# Designing a minibinder against a Bacillaceae GNAT family N-acetyltransferase

The target is a GNAT family N-acetyltransferase from Bacillaceae, possibly one domain of a longer protein. The surface covered by the binder mixes exposed aromatic rings, a glycine-rich loop and charged side chains of both signs. In this enzyme family, such a glycine-rich loop typically helps hold the acetyl-CoA cofactor.

Target sequence: MNFWEREGFTISTEKQYLNLEVIHAFLSGDSYWARGISLDTVKKSIEKSSICFGLYEGNPVKEDAKQVGFARVISDFVRFAWIMDVFVLPEYRGLGLSKWMMETLTEESDLKNVKKMMLCTFDAHRLYEQYGFQSIDDPEIFMQRKK

Starting binder, 80 residues: NRARLRALFDEYMPLLRELREAAFTTESPEEKAFIRDEVFTKLRAVDGDDYDLDDYTVEQVEQAIALAREALAELRRLRQ

A model of the two together, with the target as the first chain:
């Protein structure tokens, strides 16, 4: 299944419906983690993501539905998934749409049995804990290389 | 009650945006300890991205606003 509908909103994993301009505007201008990201980088990151979730007001199959949220996942669909760039546009917040997007993502047929899922957040722990995420037990075993 | 909660979140989100930006961009060890270890530990009680109004009381959001304002004031002192 690659479409879900609820209360006038749609989630789709079909990349063809993604609005690159909406996604870029949010990531580059409003996000705290991707300020200043170029359009080309956003486009390539979407293309290289294993699965993306678009959130729409209306139904993008039937009409020019407005994209109002997004998430992308890098995964082998077996052992590991990294969830990135989760957002809902400000005027659509307060409606539980991020909860619905996370419910949909964690139950999606290719992702629901992945052994480990990871993400980063400064302040949305309450949201993600409802879907089984927790802070890392042993943070010192994770290493990073910054370019 | 929902209208009041939405108004409180409208007040809270700009404050949170400023704290998030500081937390992501700071290079100061003192600011890192304050923002990441003290402030965001307390603010985790209120979802900073897509809140669901049904999950919160007015008191919870009012407390988050007060904490955020105090944190921003302290951050400005640290940067003086």
């Amino acid at each position: 299944m690659n479409f879900w509908e609820r209360e006038g909103f749609t989630i789709s994993t079909e990349k063809q419906y993604l609005n690159l301009e909406v996604i870029h505007a949010f990531l580059s201008g409003d996000s705290y983690w991707a300020r200043g990201i170029s359009l080309d980088t956003v486009k390539k990151s979407i293309e290289k993501s294993s699965i993306c979730f678009g959130l729409y007001e209306g139904n993008p199959v039937k009409e020019d539905a407005k994209q109002v949220g997004f998430a992308r996942v890098i995964s082998d669909f077996v052992r590991f998934a990294w969830i990135m760039d989760v957002f809902v546009l400000p005027e659509y917040r307060g409606l539980g749409l991020s909860k619905w997007m996370m419910e949909t993502l964690t139950e999606e047929s290719d992702l629901k049995n992945v052994k480990k899922m990871m993400l980063c957040t400064f302040d949305a722990h309450r949201l993600y804990e409802q879907y089984g995420f927790q802070s890392i037990d042993d943070p010192e075993i994770f290493m990073q290389r910054k370019k | 009650n929902r209208a009041r909660l939405r108004a409180l979140f409208d007040e809270y989100m700009p404050l949170l945006r400023e704290l998030r930006e500081a937390a992501f961009t700071t290079e100061s060890p003192e600011e890192k300890a304050f923002i990441r270890d003290e402030v965001f530990t307390k603010l985790r009680a209120v979802d900073g991205d897509d809140y669901d109004l049904d999950d919160y009381t007015v008191e919870q959001v009012e407390q988050a606003i007060a904490l955020a304002r105090e944190a921003l004031a302290e951050l400005r002192r640290l940067r003086q």

On the target, Y32, W33 and F122 supply the aromatic surface. R93, G94, L95 and G96 form the glycine-rich loop, which runs into a helix containing L97, S98 and K99. D30 and D123 bring negative charge, while R35, K99 and R126 bring positive charge.

The binder meets this surface with two elements. Helix 1 lies near Y32, R35, F122 and D123. A long loop, from about R44 to Y56, follows helix 2 and reaches the glycine-rich loop, K99 and R126. The structures are models and the verdicts on binding come from computed interface scores; nothing here was measured. Whether any of these designs binds in reality is unknown.

Each step below was compared with the working design, meaning the best-ranked design up to that point.

## R17K

Residue 17 of the binder sits on helix 1. In the starting design, R17 hydrogen-bonded to the backbone of the target's G29, lay against D30 and formed a salt bridge with D30. The substitution kept the positive charge but replaced arginine's broad, flat end group with lysine's single amine.

The two designs ranked about level, and the working design stayed as it was. K17 kept the salt bridge with D30 but lost the hydrogen bond to G29. The likely reading is that the positive charge near D30 was enough here, and that the additional arginine contacts counted for little.

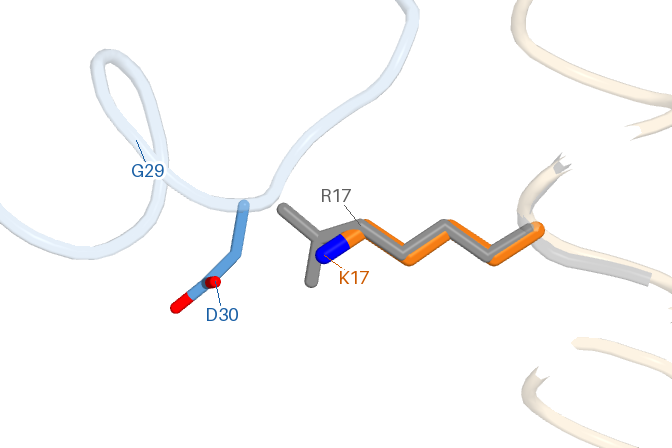
Close-up of R17K, with the old side chain in gray, the new one in orange and the target's G29 and D30 in blue. The close-ups each come from a single predicted structure, whose polar contacts are dashed; only those that persist from model to model count as bonds in the text.

## R44Q, D55E and Y56W

These three substitutions fell in the binder's long loop. R44 hydrogen-bonded to the target's H125 and rested against it. D55 formed a salt bridge with K99, and its backbone hydrogen-bonded to R126. Y56 lay against R126. R44Q removed a positive charge, D55E lengthened an acidic side chain by one carbon, and Y56W exchanged one aromatic ring for a larger one.

The triple variant ranked far worse, so it was not carried forward. The model did not place it reliably against the target, which leaves no new contacts to interpret. The three changes came together, and this step alone cannot say which of them did the harm.

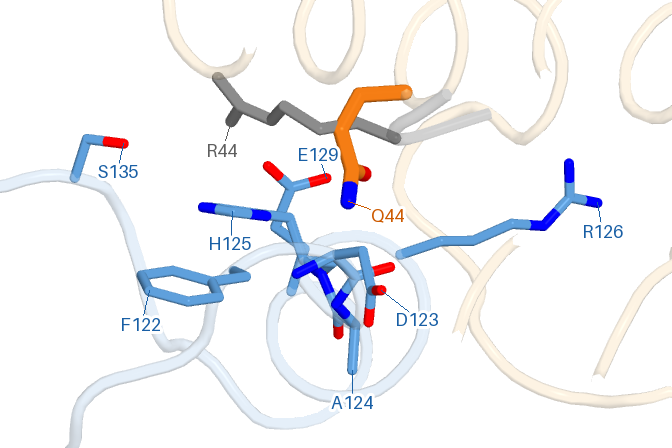
Close-up of R44Q, with the variant laid onto the earlier design's pose and the target's F122, D123, A124, H125, R126, E129 and S135 drawn.

## L16M, R20K and L53P

Two of these substitutions were on helix 1 and one was in the loop. L16 rested against the target's D123. R20 touched Y32 and formed a salt bridge with D123. L53 only grazed G94. L16M kept a hydrophobic side chain but made it more flexible, R20K kept the positive charge, and L53P put a rigid proline in the loop.

By the score, the new combination was far superior, and it became the working design. M16 still rested against D123. K20 kept its salt bridge with D123 while also touching Y32, F122 and D123, and P53 now made firm contact with G94. Elsewhere, R44 gained a hydrogen bond to S135 and D55 gained one to Q130, while R17 lost its salt bridge with D30. The broader contacts of K20 and P53 may have contributed, but no variant separates the three substitutions, so the credit stays shared.

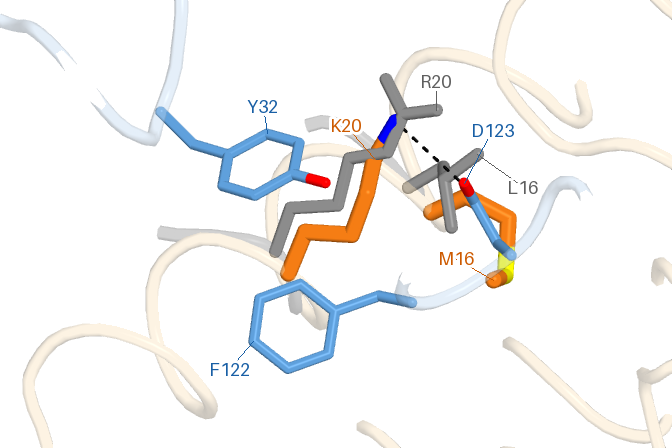
Close-up of R20K and L16M, with the target's Y32, F122 and D123 drawn.

## D47P

Residue 47 is in the binder's loop, just before G48. In the working design, D47 hydrogen-bonded to the backbone of the target's L127 and lay against that residue. The substitution replaced a charged, flexible side chain with a compact, uncharged ring that restricts the chain's own movement.

This variant was predicted to bind better and became the new working design. P47 gave up the contacts with L127 and rested against A124 instead. Since a hydrogen bond was lost, the count of polar contacts does not explain the gain. One plausible reason is that proline's rigidity helped hold the loop in a suitable shape.

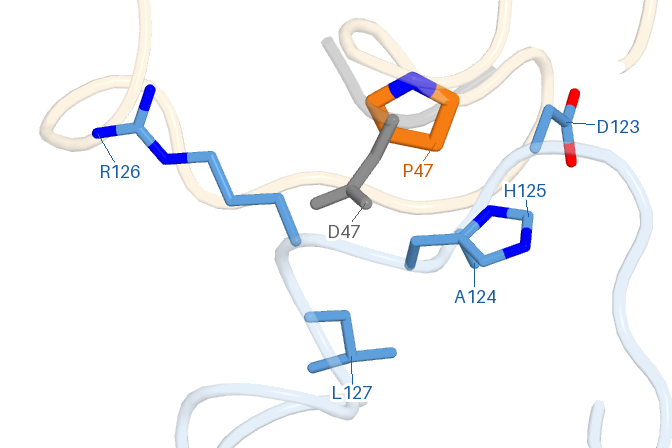
Close-up of D47P, with the target's D123, A124, H125, R126 and L127 drawn.

## D52N

D52, also in the loop, lay against the target's G96 and K99 and formed a salt bridge with K99. Asparagine is almost the same size as aspartate but carries no charge, so this substitution was close to a pure test of the charge.

The neutral version ranked worse, and D52 was retained. N52 only brushed G96 and K99. The salt bridge between D55 and K99 also disappeared, as did P47's contact with A124. The loss of negative charge opposite K99 is the likeliest cause, perhaps made worse by the loosening around it.

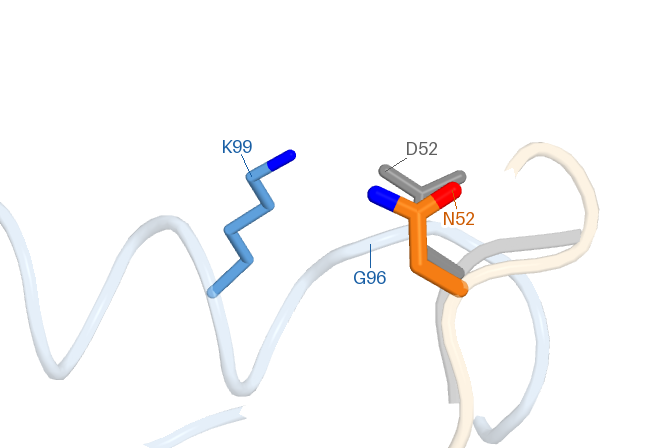
Close-up of D52N, with the target's G96 and K99 drawn.

## A23H, V39N and D50G

This step combined one substitution on each helix with one in the loop. A23 was in contact with the target's F122, and V39 scarcely reached it. D50 was much busier: it touched V88, R93 and S98, and its side chain hydrogen-bonded to S98 and to the backbone of G94 and S98. The substitutions brought in a larger polar ring at 23 and a polar amide at 39, and removed the side chain altogether at 50.

In silico, the combination underperformed by a wide margin, and the working design was unchanged. H23 still rested on F122, and N39 gained both contact with F122 and a hydrogen bond to its backbone. G50, however, was left with only faint contact with S98 and L127. Glycine has no side chain with which to replace aspartate's hydrogen bonds, so D50G is a reasonable suspect, though the other two substitutions cannot be cleared.

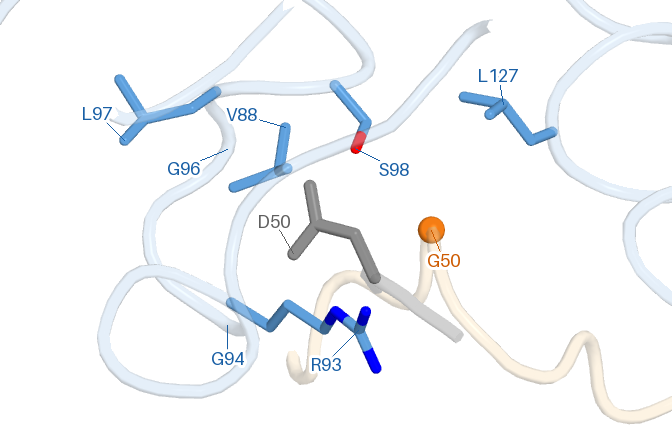
Close-up of D50G, with the target's V88, R93, G94, G96, L97, S98 and L127 drawn.

## D55A

In the working design, D55 formed a salt bridge with the target's K99 and a hydrogen bond to Q130, while its backbone hydrogen-bonded to R126. Alanine at this loop position removed both the charge and the polar group.

The variant was predicted to bind far worse, and D55 stayed. A55 made no lasting contact with the target. Nearby, P47 lost its contact with A124, and Y51 lost its backbone hydrogen bond with G94. The simplest inference is that alanine could not replace aspartate's charge and hydrogen bonding beside K99 and Q130.

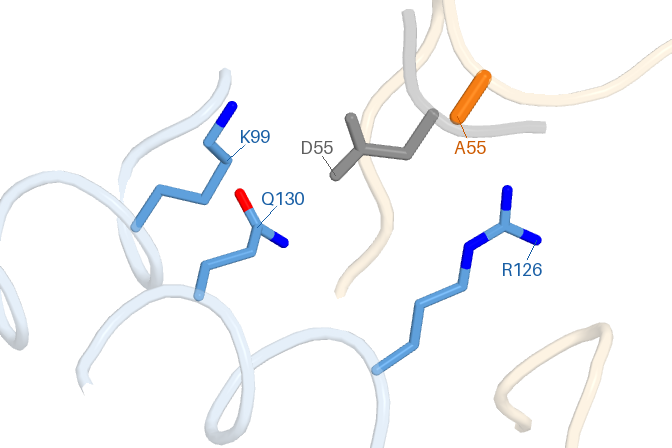
Close-up of D55A, with the target's K99, R126 and Q130 drawn.

## F40E

F40 is on helix 2, where its ring lay against the target's F122. Glutamate replaced that hydrophobic ring with a negatively charged chain.

The score barely separated this variant from the working design, which was kept. E40 lost the contact with F122 and found no stable partner, while R44 gained a salt bridge with the target's E129. The contact between F40 and F122 may therefore have contributed little, or the new salt bridge may have offset its loss.

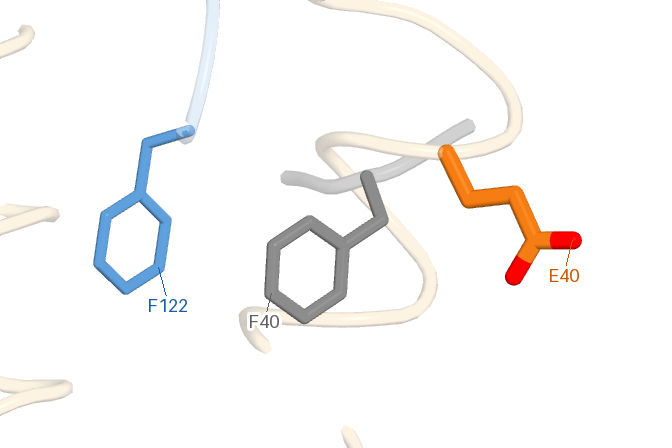
Close-up of F40E, with the target's F122 drawn.

## M16N, R44G and Y51F

M16 on helix 1 rested against the target's D123. In the loop, R44 touched H125 and hydrogen-bonded to S135. Y51 covered R93 and G94, and its backbone paired with those of G94 and G96. The substitutions put a polar amide at 16, removed the side chain at 44, and took only the hydroxyl group from the ring at 51.

Together, they ranked worse and were not adopted. N16 hydrogen-bonded to D123, and F51 still covered R93 and G94 but lost the backbone link to G96. G44 made only slight contact with D123 and H125. The missing arginine side chain may have mattered, but the combination does not isolate it.

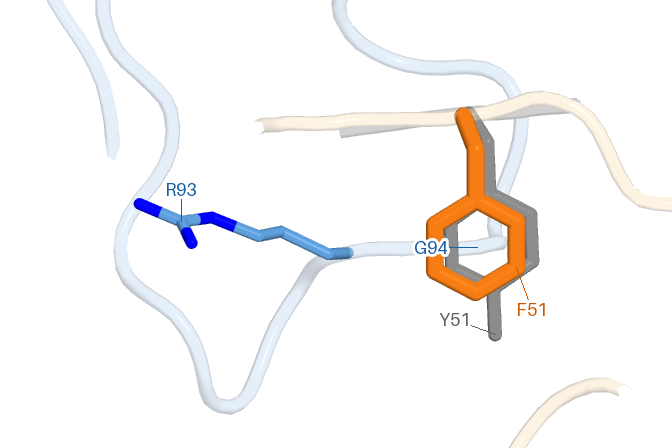
Close-up of Y51F, with the target's R93 and G94 drawn.

## F24Y

F24, on helix 1, lay against the target's Y32 and W33, forming an aromatic cluster. Tyrosine kept the ring and added a hydroxyl group.

No meaningful difference in rank resulted, and F24 was retained. Y24 rested on the same two residues, and R44 gained a hydrogen bond to H125. Keeping an aromatic ring probably preserved what mattered at this position.

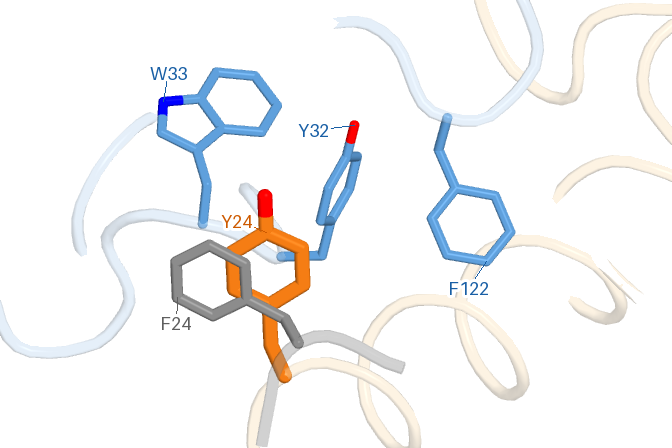
Close-up of F24Y, with the target's Y32, W33 and F122 drawn.

## Y51D

Y51 was the loop's main cover for the target's R93 and G94, and its backbone hydrogen-bonded to G94 and G96. Aspartate replaced the large aromatic ring with a short, negatively charged side chain.

This single substitution ranked far worse, leaving the working design in place. The model gave no dependable placement, so there are no new contacts to read. Aspartate is probably too small to cover what tyrosine covered, and its charge, even near R93, evidently did not compensate.

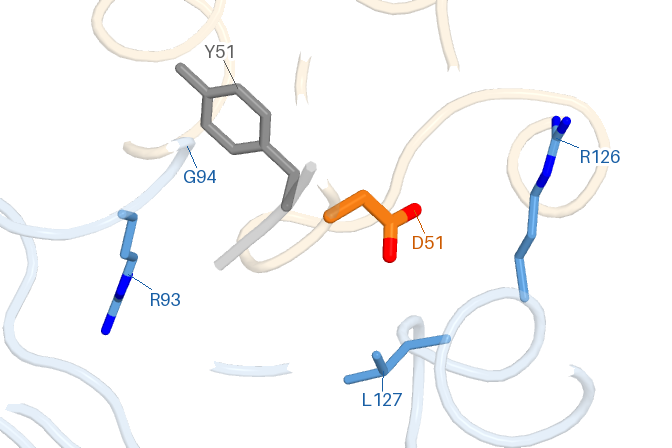
Close-up of Y51D, with the target's R93, G94, R126 and L127 drawn.

## P47K

In the working design, P47 rested against the target's A124. Lysine replaced the compact ring with a long, flexible, positively charged chain.

The lysine variant was far inferior by the score, and P47 stayed. Its position against the target could not be modelled with confidence, so the contacts offer no explanation. The result is consistent with a benefit from proline's rigidity, although lysine also introduced a charge.

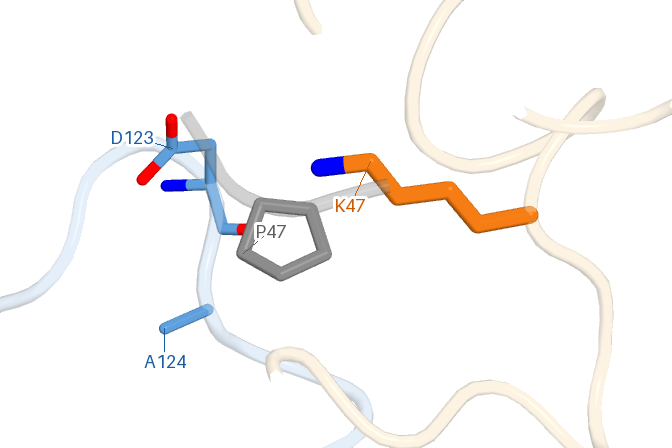
Close-up of P47K, with the variant laid onto the earlier design's pose and the target's D123 and A124 drawn.

## E21R

E21, on helix 1, lay against the target's Y32 and R35 and formed a salt bridge with R35. Arginine reversed the charge, placing positive next to positive.

Even so, the two designs ranked about the same, and E21 was kept. R21 still touched Y32 and R35, now with like charges close together, but it hydrogen-bonded to the backbone of G29 and D30. R17 lost its own contacts with D30. The new hydrogen bonds may have balanced the loss of the salt bridge.

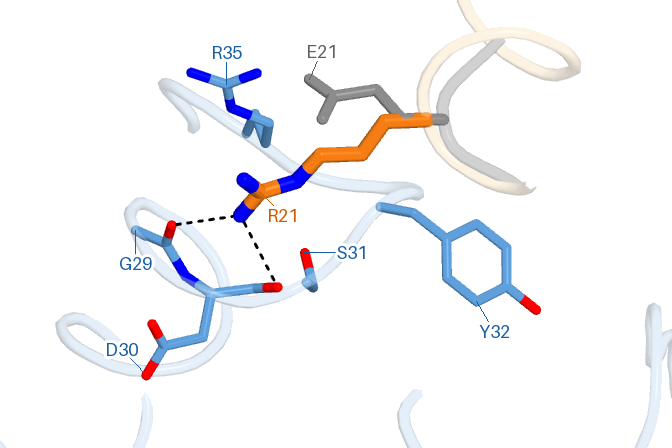
Close-up of E21R, with the target's G29, D30, S31, Y32 and R35 drawn.

## R44K, V46Y and Y51L

All three positions are in the loop. R44 touched the target's H125 and hydrogen-bonded to S135, V46 scarcely met D123, and Y51 covered R93 and G94. The substitutions kept the positive charge at 44, added a large aromatic ring at 46, and replaced the ring at 51 with a smaller aliphatic group.

The combination was predicted to bind far worse and was set aside. K44 kept its contact with H125 but lost the hydrogen bond to S135. Y46 gained almost nothing from its size, and L51 only skimmed R93 and G94. The lost aromatic cover at 51 is a plausible contributor, but its share cannot be separated from the others.

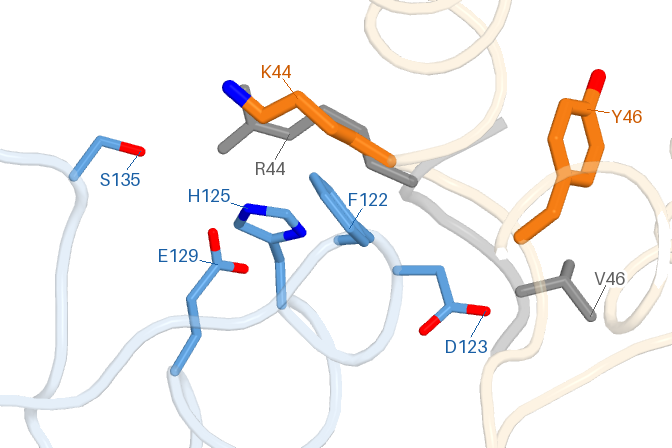
Close-up of R44K and V46Y, with the target's F122, D123, H125, E129 and S135 drawn.

## F24L, P47K and P53A

F24 rested on the target's Y32 and W33, P47 on A124, and P53 on G94. The substitutions replaced an aromatic ring with an aliphatic side chain on helix 1, and both loop prolines with more flexible residues.

This variant ranked far worse, and the working design held. Again, the modelled placement was too uncertain to yield contacts. P47K had been just as damaging in kind when tried alone, so it could account for much of the drop. The effects of F24L and P53A remain unknown.

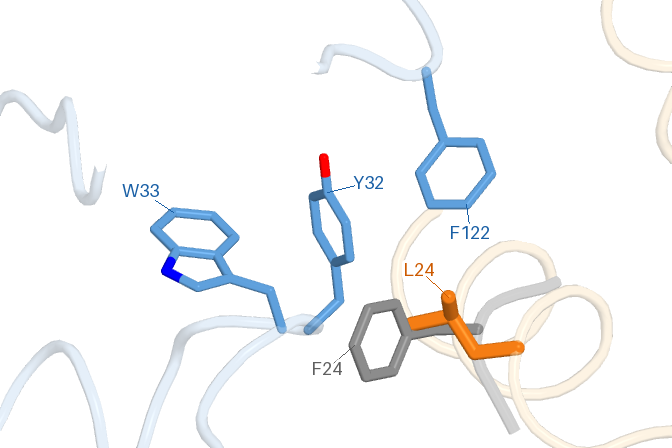
Close-up of F24L, with the target's Y32, W33 and F122 drawn.

## E21I

E21 still lay against the target's Y32 and R35, with its salt bridge to R35. Isoleucine removed the charge and left a branched hydrophobic side chain.

The rank hardly moved, and E21 remained. I21 rested on the same two residues without the salt bridge. Contact with Y32 and R35 was apparently sufficient, whatever the charge of the side chain.

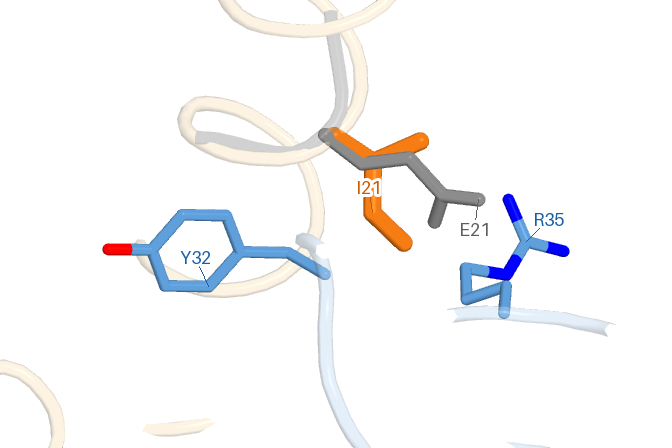
Close-up of E21I, with the target's Y32 and R35 drawn.

## The final design

The best-ranked design was the one reached with D47P, which combines L16M, R20K, D47P and L53P. It ranked far better than the starting design, and its interface was modelled with confidence.

Final binder sequence: NRARLRALFDEYMPLMRELKEAAFTTESPEEKAFIRDEVFTKLRAVPGDDYDPDDYTVEQVEQAIALAREALAELRRLRQ

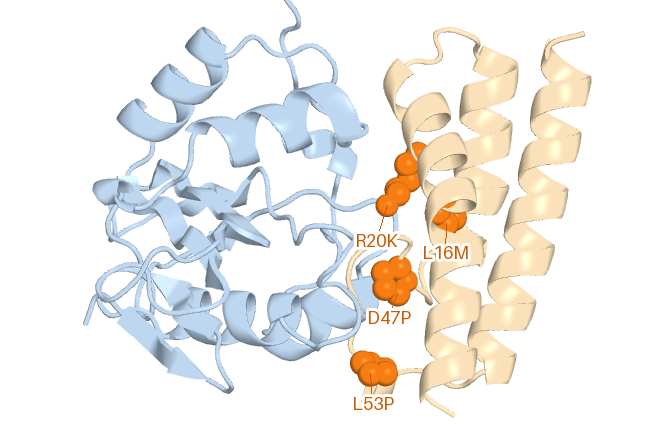
The whole final complex, with the target in pale blue, the binder in pale orange and the side chains that differ from the start shown as orange spheres.

## What this target wants from a binder

The predictions favor a binder whose loop carries most of the specific contacts. Opposite the target's K99, they favor aspartate at binder positions 52 and 55: neutralizing the first ranked worse, and cutting the second back to alanine ranked far worse. Aspartate at 50 also looks valuable for its hydrogen bonds around G94 and S98, but its loss was tested only alongside other changes.

Over R93 and G94, the predictions favor a large aromatic residue at 51. Aspartate there was strongly disfavored on its own, while phenylalanine and leucine appeared only in losing combinations. At 47, proline outranked aspartate, and lysine fared far worse. Proline at 53 belonged to a favorable trio with M16 and K20, whose separate contributions are unknown. Arginine at 44 is best kept as a precaution, since every replacement was tested in company.

Helix 1 seems more forgiving. Position 17 accepted either arginine or lysine near D30, position 24 accepted either phenylalanine or tyrosine against Y32 and W33, and position 21 accepted acidic, basic and hydrophobic side chains alike. On helix 2, position 40 tolerated even the change from phenylalanine to glutamate. The main things to avoid, by these predictions, are removing the loop's acidic groups near K99, losing the aromatic cover over R93 and G94, and putting lysine at position 47.